# Designing a minibinder against a pentatricopeptide repeat protein

A surface that mixes greasy and charged side chains poses a chemical problem: a binder must cover the hydrocarbon without stranding the charges beside it. Here that surface belonged to a pentatricopeptide repeat-containing protein from Pentapetalae, and the binder was a 67-residue helical miniprotein. Every complex was modeled and every binding outcome predicted, with nothing measured.

Target sequence: MKQVVQKARLTPRPVIVMKVMATLRANREIWKAVELIEFLERKGIPVGFESYELVVEGCLECCEYVLTGKVIVAMTERGFIPYIRVRQKVVEGLVNVNEFKLAYSVRESFAELGS

Starting binder: MDKEAEELIKEMLKNPENREENLERLLRMLEEMAEEDDDGSAPSPKYRVLARAFIVFFKVVFDELDQ

Structure prediction before any mutation:
């Protein structure tokens, strides 16, 4: 009971989470941003669409295409739909690093979400 | 503000017994700065320092609370 109240007071609001993700992206610390998303999800703290998009864009900027795919899976599990530009860039990036099976898998998952 | 943030971080490193209270202070600083910079501009250098400190201590405190 005391732990629930303490957690509530110490839990960052979604806007703060977003600004922290923007900071990590600006610093090119994108692996830390992904780790933070995973931590927040494990603790049941909601991560908004804007935060996922900031991290995905950061992953693409750092040419971390496999990592981008991991984040996109997490996005879609939460019901978030990545923008078409992001979906195209991650597939192109995966092809460019010879991750053809993953690229195909990602492209197929987007086709099933509809357009 | 820089002086206050540096002293808070030093205190958090040296004094684990007030970790929850100091984490709350750090979170409130981030909230105040977010409202001041609510024009969509890039994060300030100070915000970068505080955000990194927050992430480190936030993870420690939440893991301890779950034990």
């Amino acid at each position: 009971m005391k732990q629930v109240v303490q957690k509530a007071r110490l839990t960052p609001r979604p806007v703060i989470v977003m600004k922290v993700m923007a900071t990590l992206r600006a610093n090119r610390e994108i692996w830390k941003a992904v780790e933070l998303i995973e931590f927040l999800e494990r603790k049941g703290i909601p991560v908004g669409f804007e935060s996922y998009e900031l991290v995905v864009e950061g992953c693409l900027e750092c040419c971390e295409y496999v990592l981008t795919g991991k984040v996109i899976v997490a996005m879609t599990e939460r019901g978030f739909i990545p923008y078409i530009r992001v979906r195209q860039k991650v597939v192109e990036g995966l092809v460019n690093v010879n991750e053809f099976k993953l690229a195909y898998s990602v492209r197929e998952s987007f086709a099933e979400l509809g357009s | 503000m820089d002086k206050e943030a540096e002293e808070l971080i030093k205190e958090m490193l040296k004094n684990p017994e007030n970790r929850e209270e100091n984490l709350e202070r750090l979170l409130r600083m981030l909230e105040e700065m977010a409202e001041e910079d609510d024009d969509g501009s890039a994060p300030s250098p100070k915000y970068r320092v505080l955000a990194r400190a927050f992430i480190v201590f936030f993870k420690v405190v939440f893991d301890e609370l779950d034990q």

Each step made swaps in the best design so far and was judged against it. Residues belong to the binder unless marked as the target's.

## Helix 2 and the start of helix 3

Step 1 was L23Y+A51S. L23 had rested on target L10, and A51 on target T23. The predicted effect on binding was neutral, so the starting design stayed. Y23 added a hydrogen bond to the backbone of target L10, and S51 reached target V20, without evident net benefit.

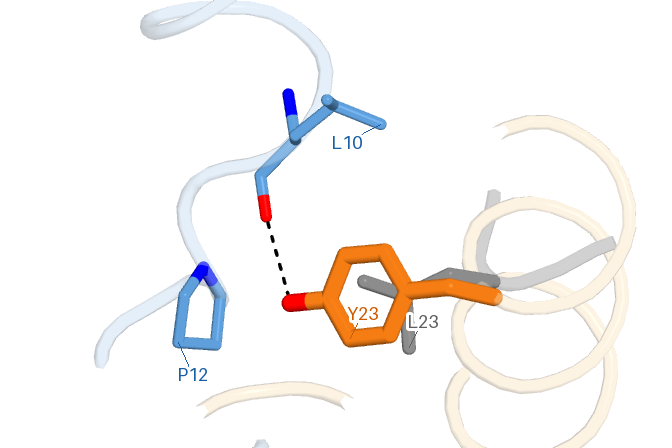
L23Y near target L10 and P12, with the old side chain gray, the new one orange and target residues blue. Here and below, any dashes link polar atoms that lie close in one sampled model; the text follows the consensus of the predictions, so the two can differ.

Step 2, Y47M+A51S, paired the same serine with a swap at Y47, which had lain against target K19. Predicted affinity went up, and both swaps were carried forward. M47 kept the lysine contact, and S51 touched target V20 and T23. Flexible methionine may have fitted the lysine's hydrocarbon stem better, though neither swap was tested alone.

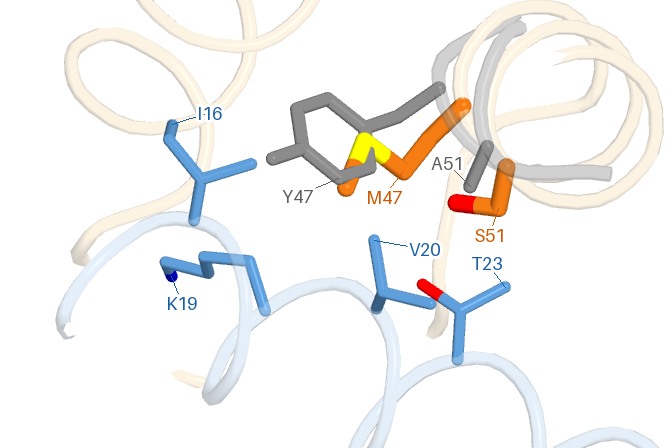
Y47M+A51S with target I16, K19, V20 and T23.

Step 3, L23I+D38N, changed the leucine on target L10 and an aspartate that grazed target K19. Of the two designs, the best so far was by far the better predicted binder. Contacts hardly changed and did not explain this. Isoleucine's branching near the backbone may have suited the helix poorly, or the lost negative charge may have mattered.

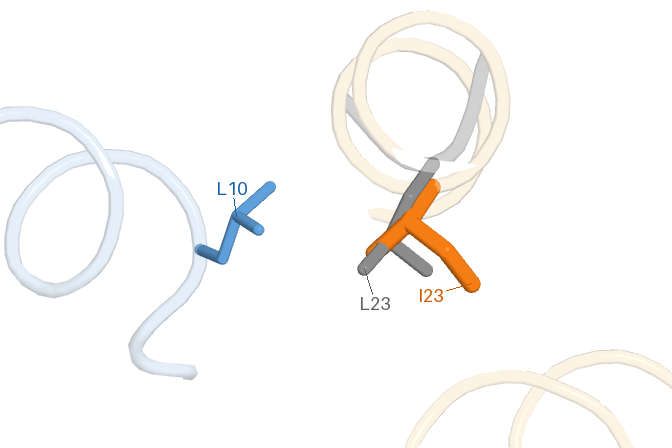
L23I beside target L10.

Step 4 was E31W+I55M. E31 had formed a salt bridge with target R13 and touched target I16, while I55 had met target V20, L24 and L36. The computed effect was strongly unfavorable, and the variant could not be placed reliably. Tryptophan offered no charge to pair with the arginine, and either new side chain might have crowded the interface.

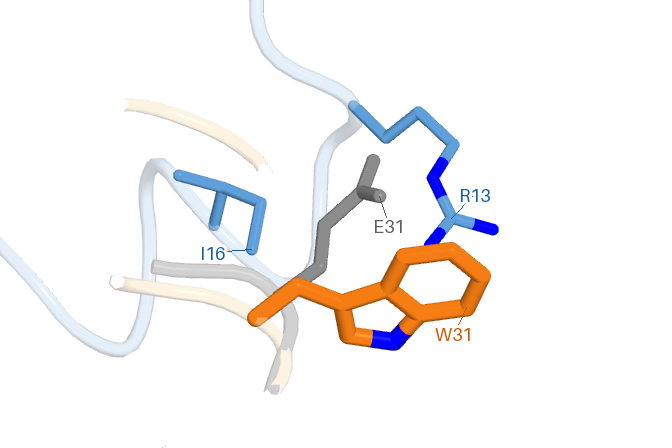
E31W laid onto the earlier design's pose, with target R13 and I16.

## The nonpolar patches around target P12

In step 5, F58M+V61Q, the old phenylalanine had spanned target P12, F39, L40 and I45, whereas V61 had only brushed target L10. Predicted affinity went down. M58 retained just target P12 and L40, and Q61 remained peripheral. A slender chain probably covered this broad patch less well than a ring.

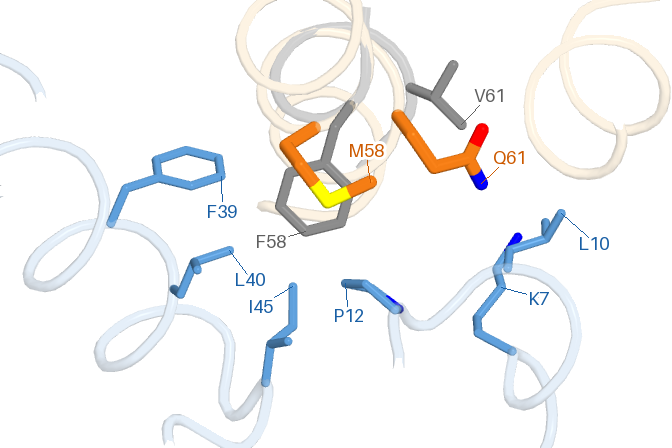
F58M+V61Q with target K7, L10, P12, F39, L40 and I45.

Step 6, L23I+F58M, combined swaps at the leucine on target L10 and that same ring. The best design so far was predicted to bind much better than the variant. I23 held its contact, but M58 reached only target P12, and D66 lost its salt bridge to target K7. Thinner packing plausibly contributed.

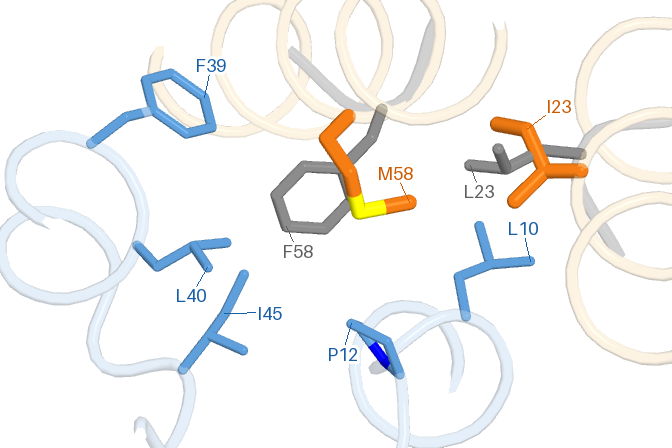
L23I+F58M with target L10, P12, F39, L40 and I45.

Step 7 was L27Q+D63E. L27 had covered target L10 and P12, while D63 had touched target F39 and paired with target K43. The pair was predicted to be unfavorable for binding. E63 preserved both contacts, whereas Q27 left target L10 and hydrogen-bonded to the backbone of target R13. That bond may not have repaid the lost nonpolar cover.

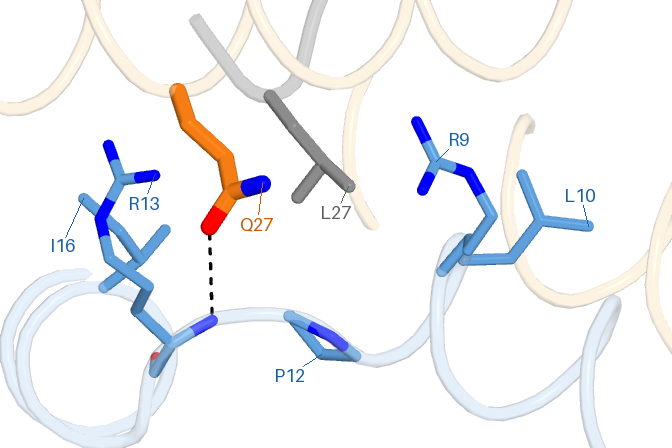
L27Q with target R9, L10, P12, R13 and I16.

## The basic rim and its neighbors

Step 8, L30R+D63I, replaced a leucine on target I16 and the aspartate paired with target K43. Predicted affinity fell sharply, and modeling gave no trustworthy complex. Putting arginine on a nonpolar spot near target K19 while removing a salt bridge probably made a poor match for this basic surface.

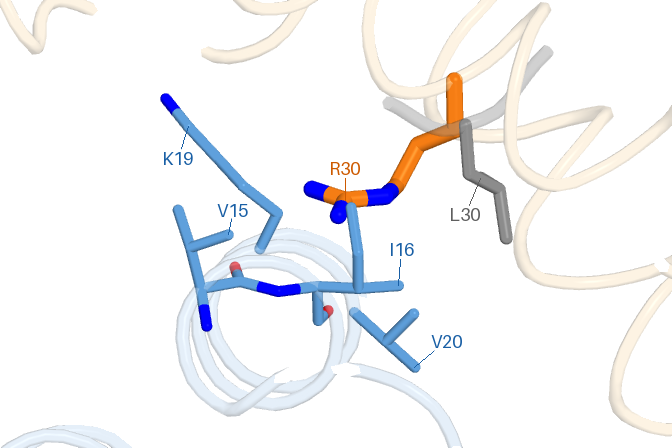
L30R laid onto the earlier design's pose, with target V15, I16, K19 and V20.

Step 9, L23I+E24K, altered the leucine on target L10 and a glutamate paired with target R9. The better predicted binder, by a wide margin, was the best design so far. K24 put positive charge beside that arginine, and contacts shifted along helix 2. Repulsion was a plausible cause, but L23I had accompanied large losses without it.

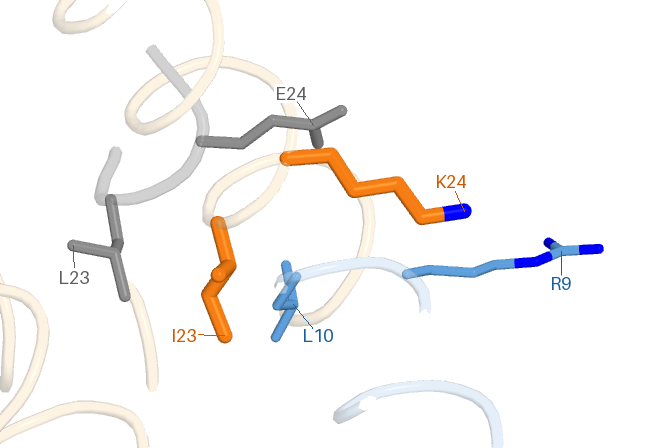
L23I+E24K with target R9 and L10.

Step 10 was L23P+K59R, at residues that had leaned on target L10 and F39, respectively. The modeled effect on binding was highly unfavorable. Both contacts survived, but R59 came close to the like charge of target R42. Proline, lacking a backbone amide hydrogen, may also have distorted helix 2.

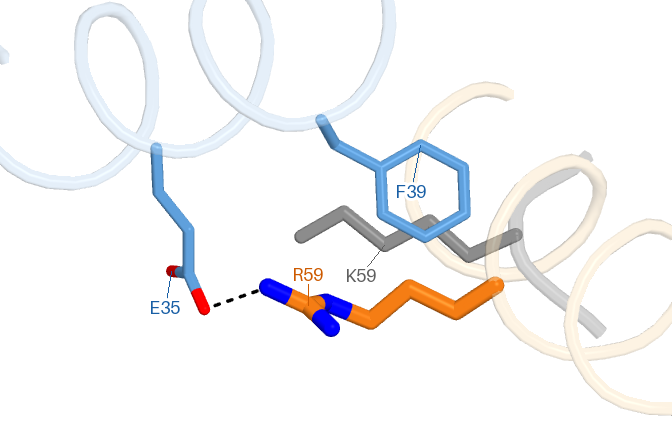
K59R with target E35 and F39.

Step 11, M47F+D63N, changed the methionine on target K19 and the aspartate on target F39 and K43. Predicted affinity stayed about the same, and neither swap was kept. F47 additionally reached target V20, while N63 hydrogen-bonded to target K43. A neutral polar partner apparently sufficed there, unless the two swaps offset each other.

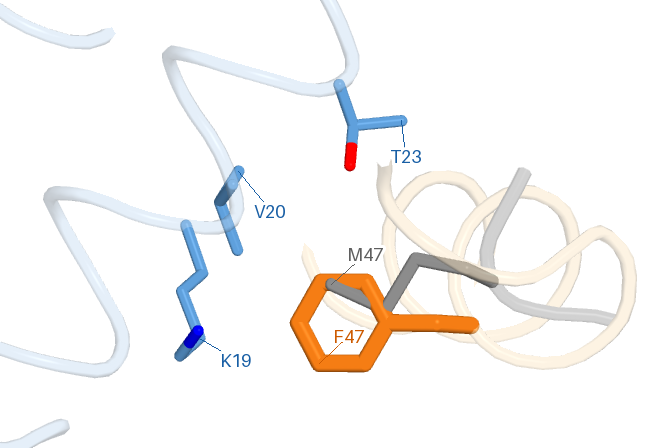
M47F with target K19, V20 and T23.

Step 12 was E31I+A34V. E31 had paired with target R13, and A34 had sat against target K19. The best design so far was the far stronger predicted binder, and the variant's placement was uncertain. As in step 4, the arginine's partner was gone, and two side chains branched near the backbone may also have strained the helix.

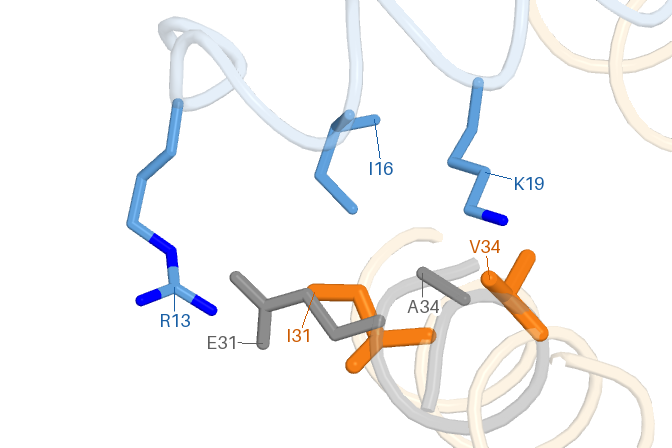
E31I+A34V laid onto the earlier design's pose, with target R13, I16 and K19.

## The central helix contacts and their flanks

Step 13 was R52L+I55V. R52 had formed a salt bridge with target E29, and I55 had touched target V20, L24 and L36. The predicted effect was favorable, and this became the best design so far. L52 lay against target E29 and K32, while V55 kept only target L24. L30 now reached target V20 and F54 reached target L36, suggesting that the smaller valine let its neighbors settle closer. Leucine also avoided positive charge near target K32, so the credit could not be divided.

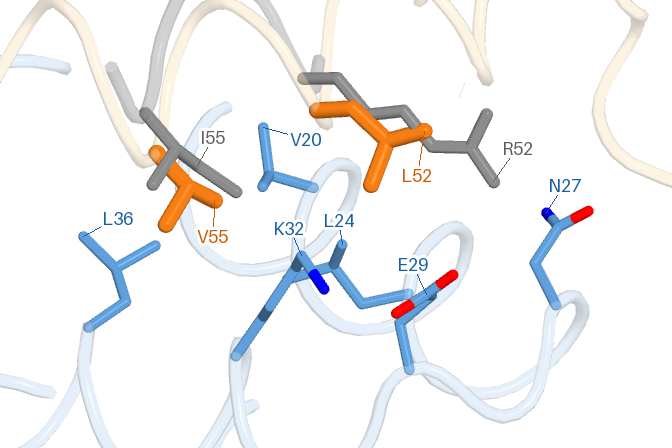
R52L+I55V with target V20, L24, N27, E29, K32 and L36.

Step 14, L23Y+A34G, changed the residues resting on target L10 and K19. Predicted affinity dropped steeply. Y23 again made its backbone hydrogen bond, but G34 scarcely reached the lysine. Since the tyrosine had been tolerated in step 1, glycine's lost methyl group and weak helix preference were reasonable suspects.

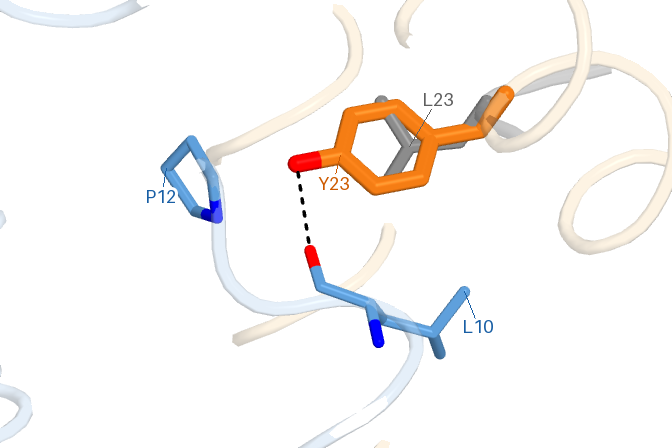
L23Y with target L10 and P12.

Step 15 was D37M+F58T. D37 had skimmed target K19, and F58 had covered target P12, F39, L40 and I45. Of the two designs, the best so far was expected to bind better. M37 gained packing against the lysine, but T58 only grazed target L36 and F39, probably leaving the patch underfilled.

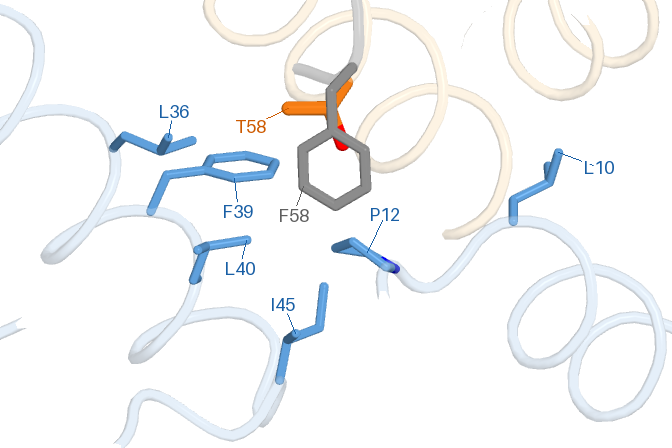
F58T with target L10, P12, L36, F39, L40 and I45.

Step 16, L23Y+R48V, involved the leucine on target L10 and an arginine hydrogen-bonded to target N27. The computed effect was unfavorable. Y23 bonded as before, while V48 touched target T23 and N27 without a hydrogen bond. That loss may have counted, as may the disappearance of the salt bridge between D66 and target K7.

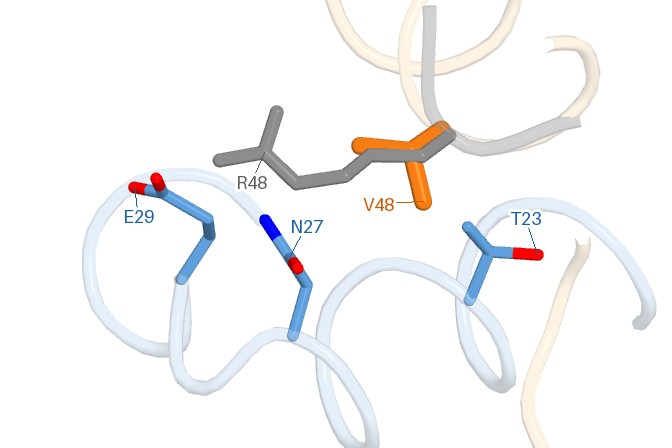
R48V with target T23, N27 and E29.

## The target's first helix

Step 17, E20L+L23Y, replaced two residues that had both touched target L10. Predicted affinity declined. Y23 made its usual backbone bond, but L20 barely reached target Q6 and L10. The leucine probably added exposed hydrocarbon while removing an acid from a basic neighborhood.

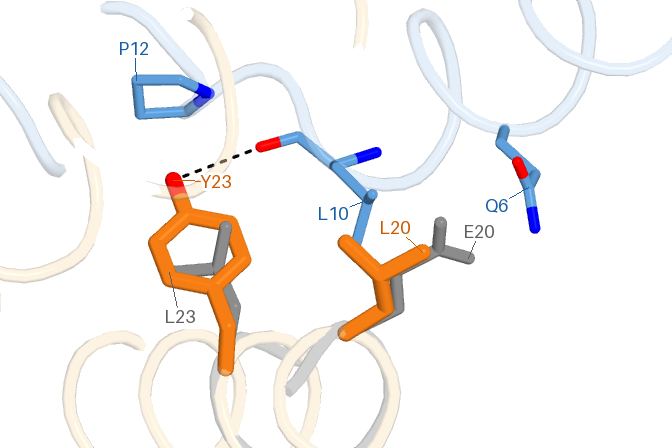
E20L+L23Y with target Q6, L10 and P12.

Step 18 was L52R+L65V. L52 had lain on target E29 and K32, while L65 had touched target K7 and hydrogen-bonded through its backbone to target Q3. The better predicted binder was the best design so far. R52 regained its salt bridge to target E29, but K59 lost its own to target E35. V65 touched target Q6, K7 and L10 without the backbone bond. The result fitted a preference for leucine at 52, though the valine could equally have been responsible.

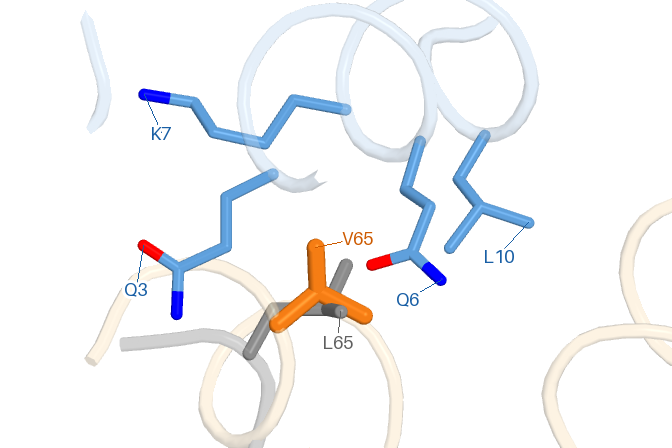
L65V with target Q3, Q6, K7 and L10.

## What the target wants

The best design overall came from step 13 and carried Y47M+A51S+R52L+I55V. It was predicted to bind far better than the start, with a confidently modeled interface.

Final binder: MDKEAEELIKEMLKNPENREENLERLLRMLEEMAEEDDDGSAPSPKMRVLSLAFVVFFKVVFDELDQ

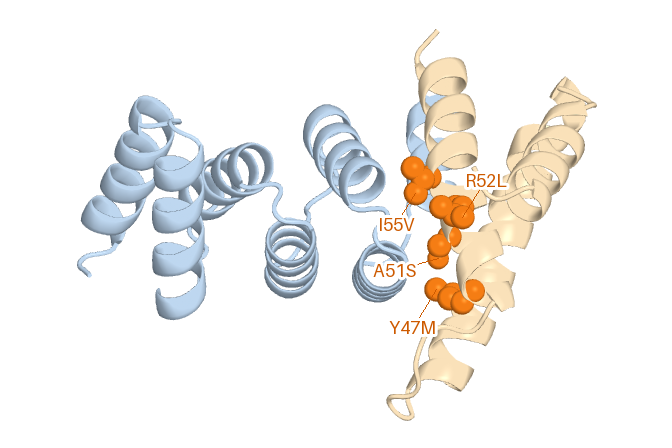
The final complex, with the target pale blue, the binder pale orange and side chains differing from the start as orange spheres.

Because swaps came in pairs, preferences at single positions remained inferences. The predictions favored a nonpolar core: leucines at 23, 27 and 30 over target L10, P12 and I16, and an aromatic ring at 58 across target P12, F39, L40 and I45, flanked by the untested F54 and F62. Near the center, they favored small residues at 34, 51 and 55, methionine or phenylalanine at 47, and leucine at 52.

Around that core, the predictions favored acids facing the target's bases: E24 to target R9, E31 to target R13, and the unvaried D66 to target K7 and K43. Position 63 suited aspartate or asparagine, and 48 a hydrogen-bond donor for target N27. They argued against new positive charge near the basic rim, nonpolar residues at 31, smaller side chains at 58, and helix-unfriendly choices such as isoleucine or proline at 23 and glycine or valine at 34.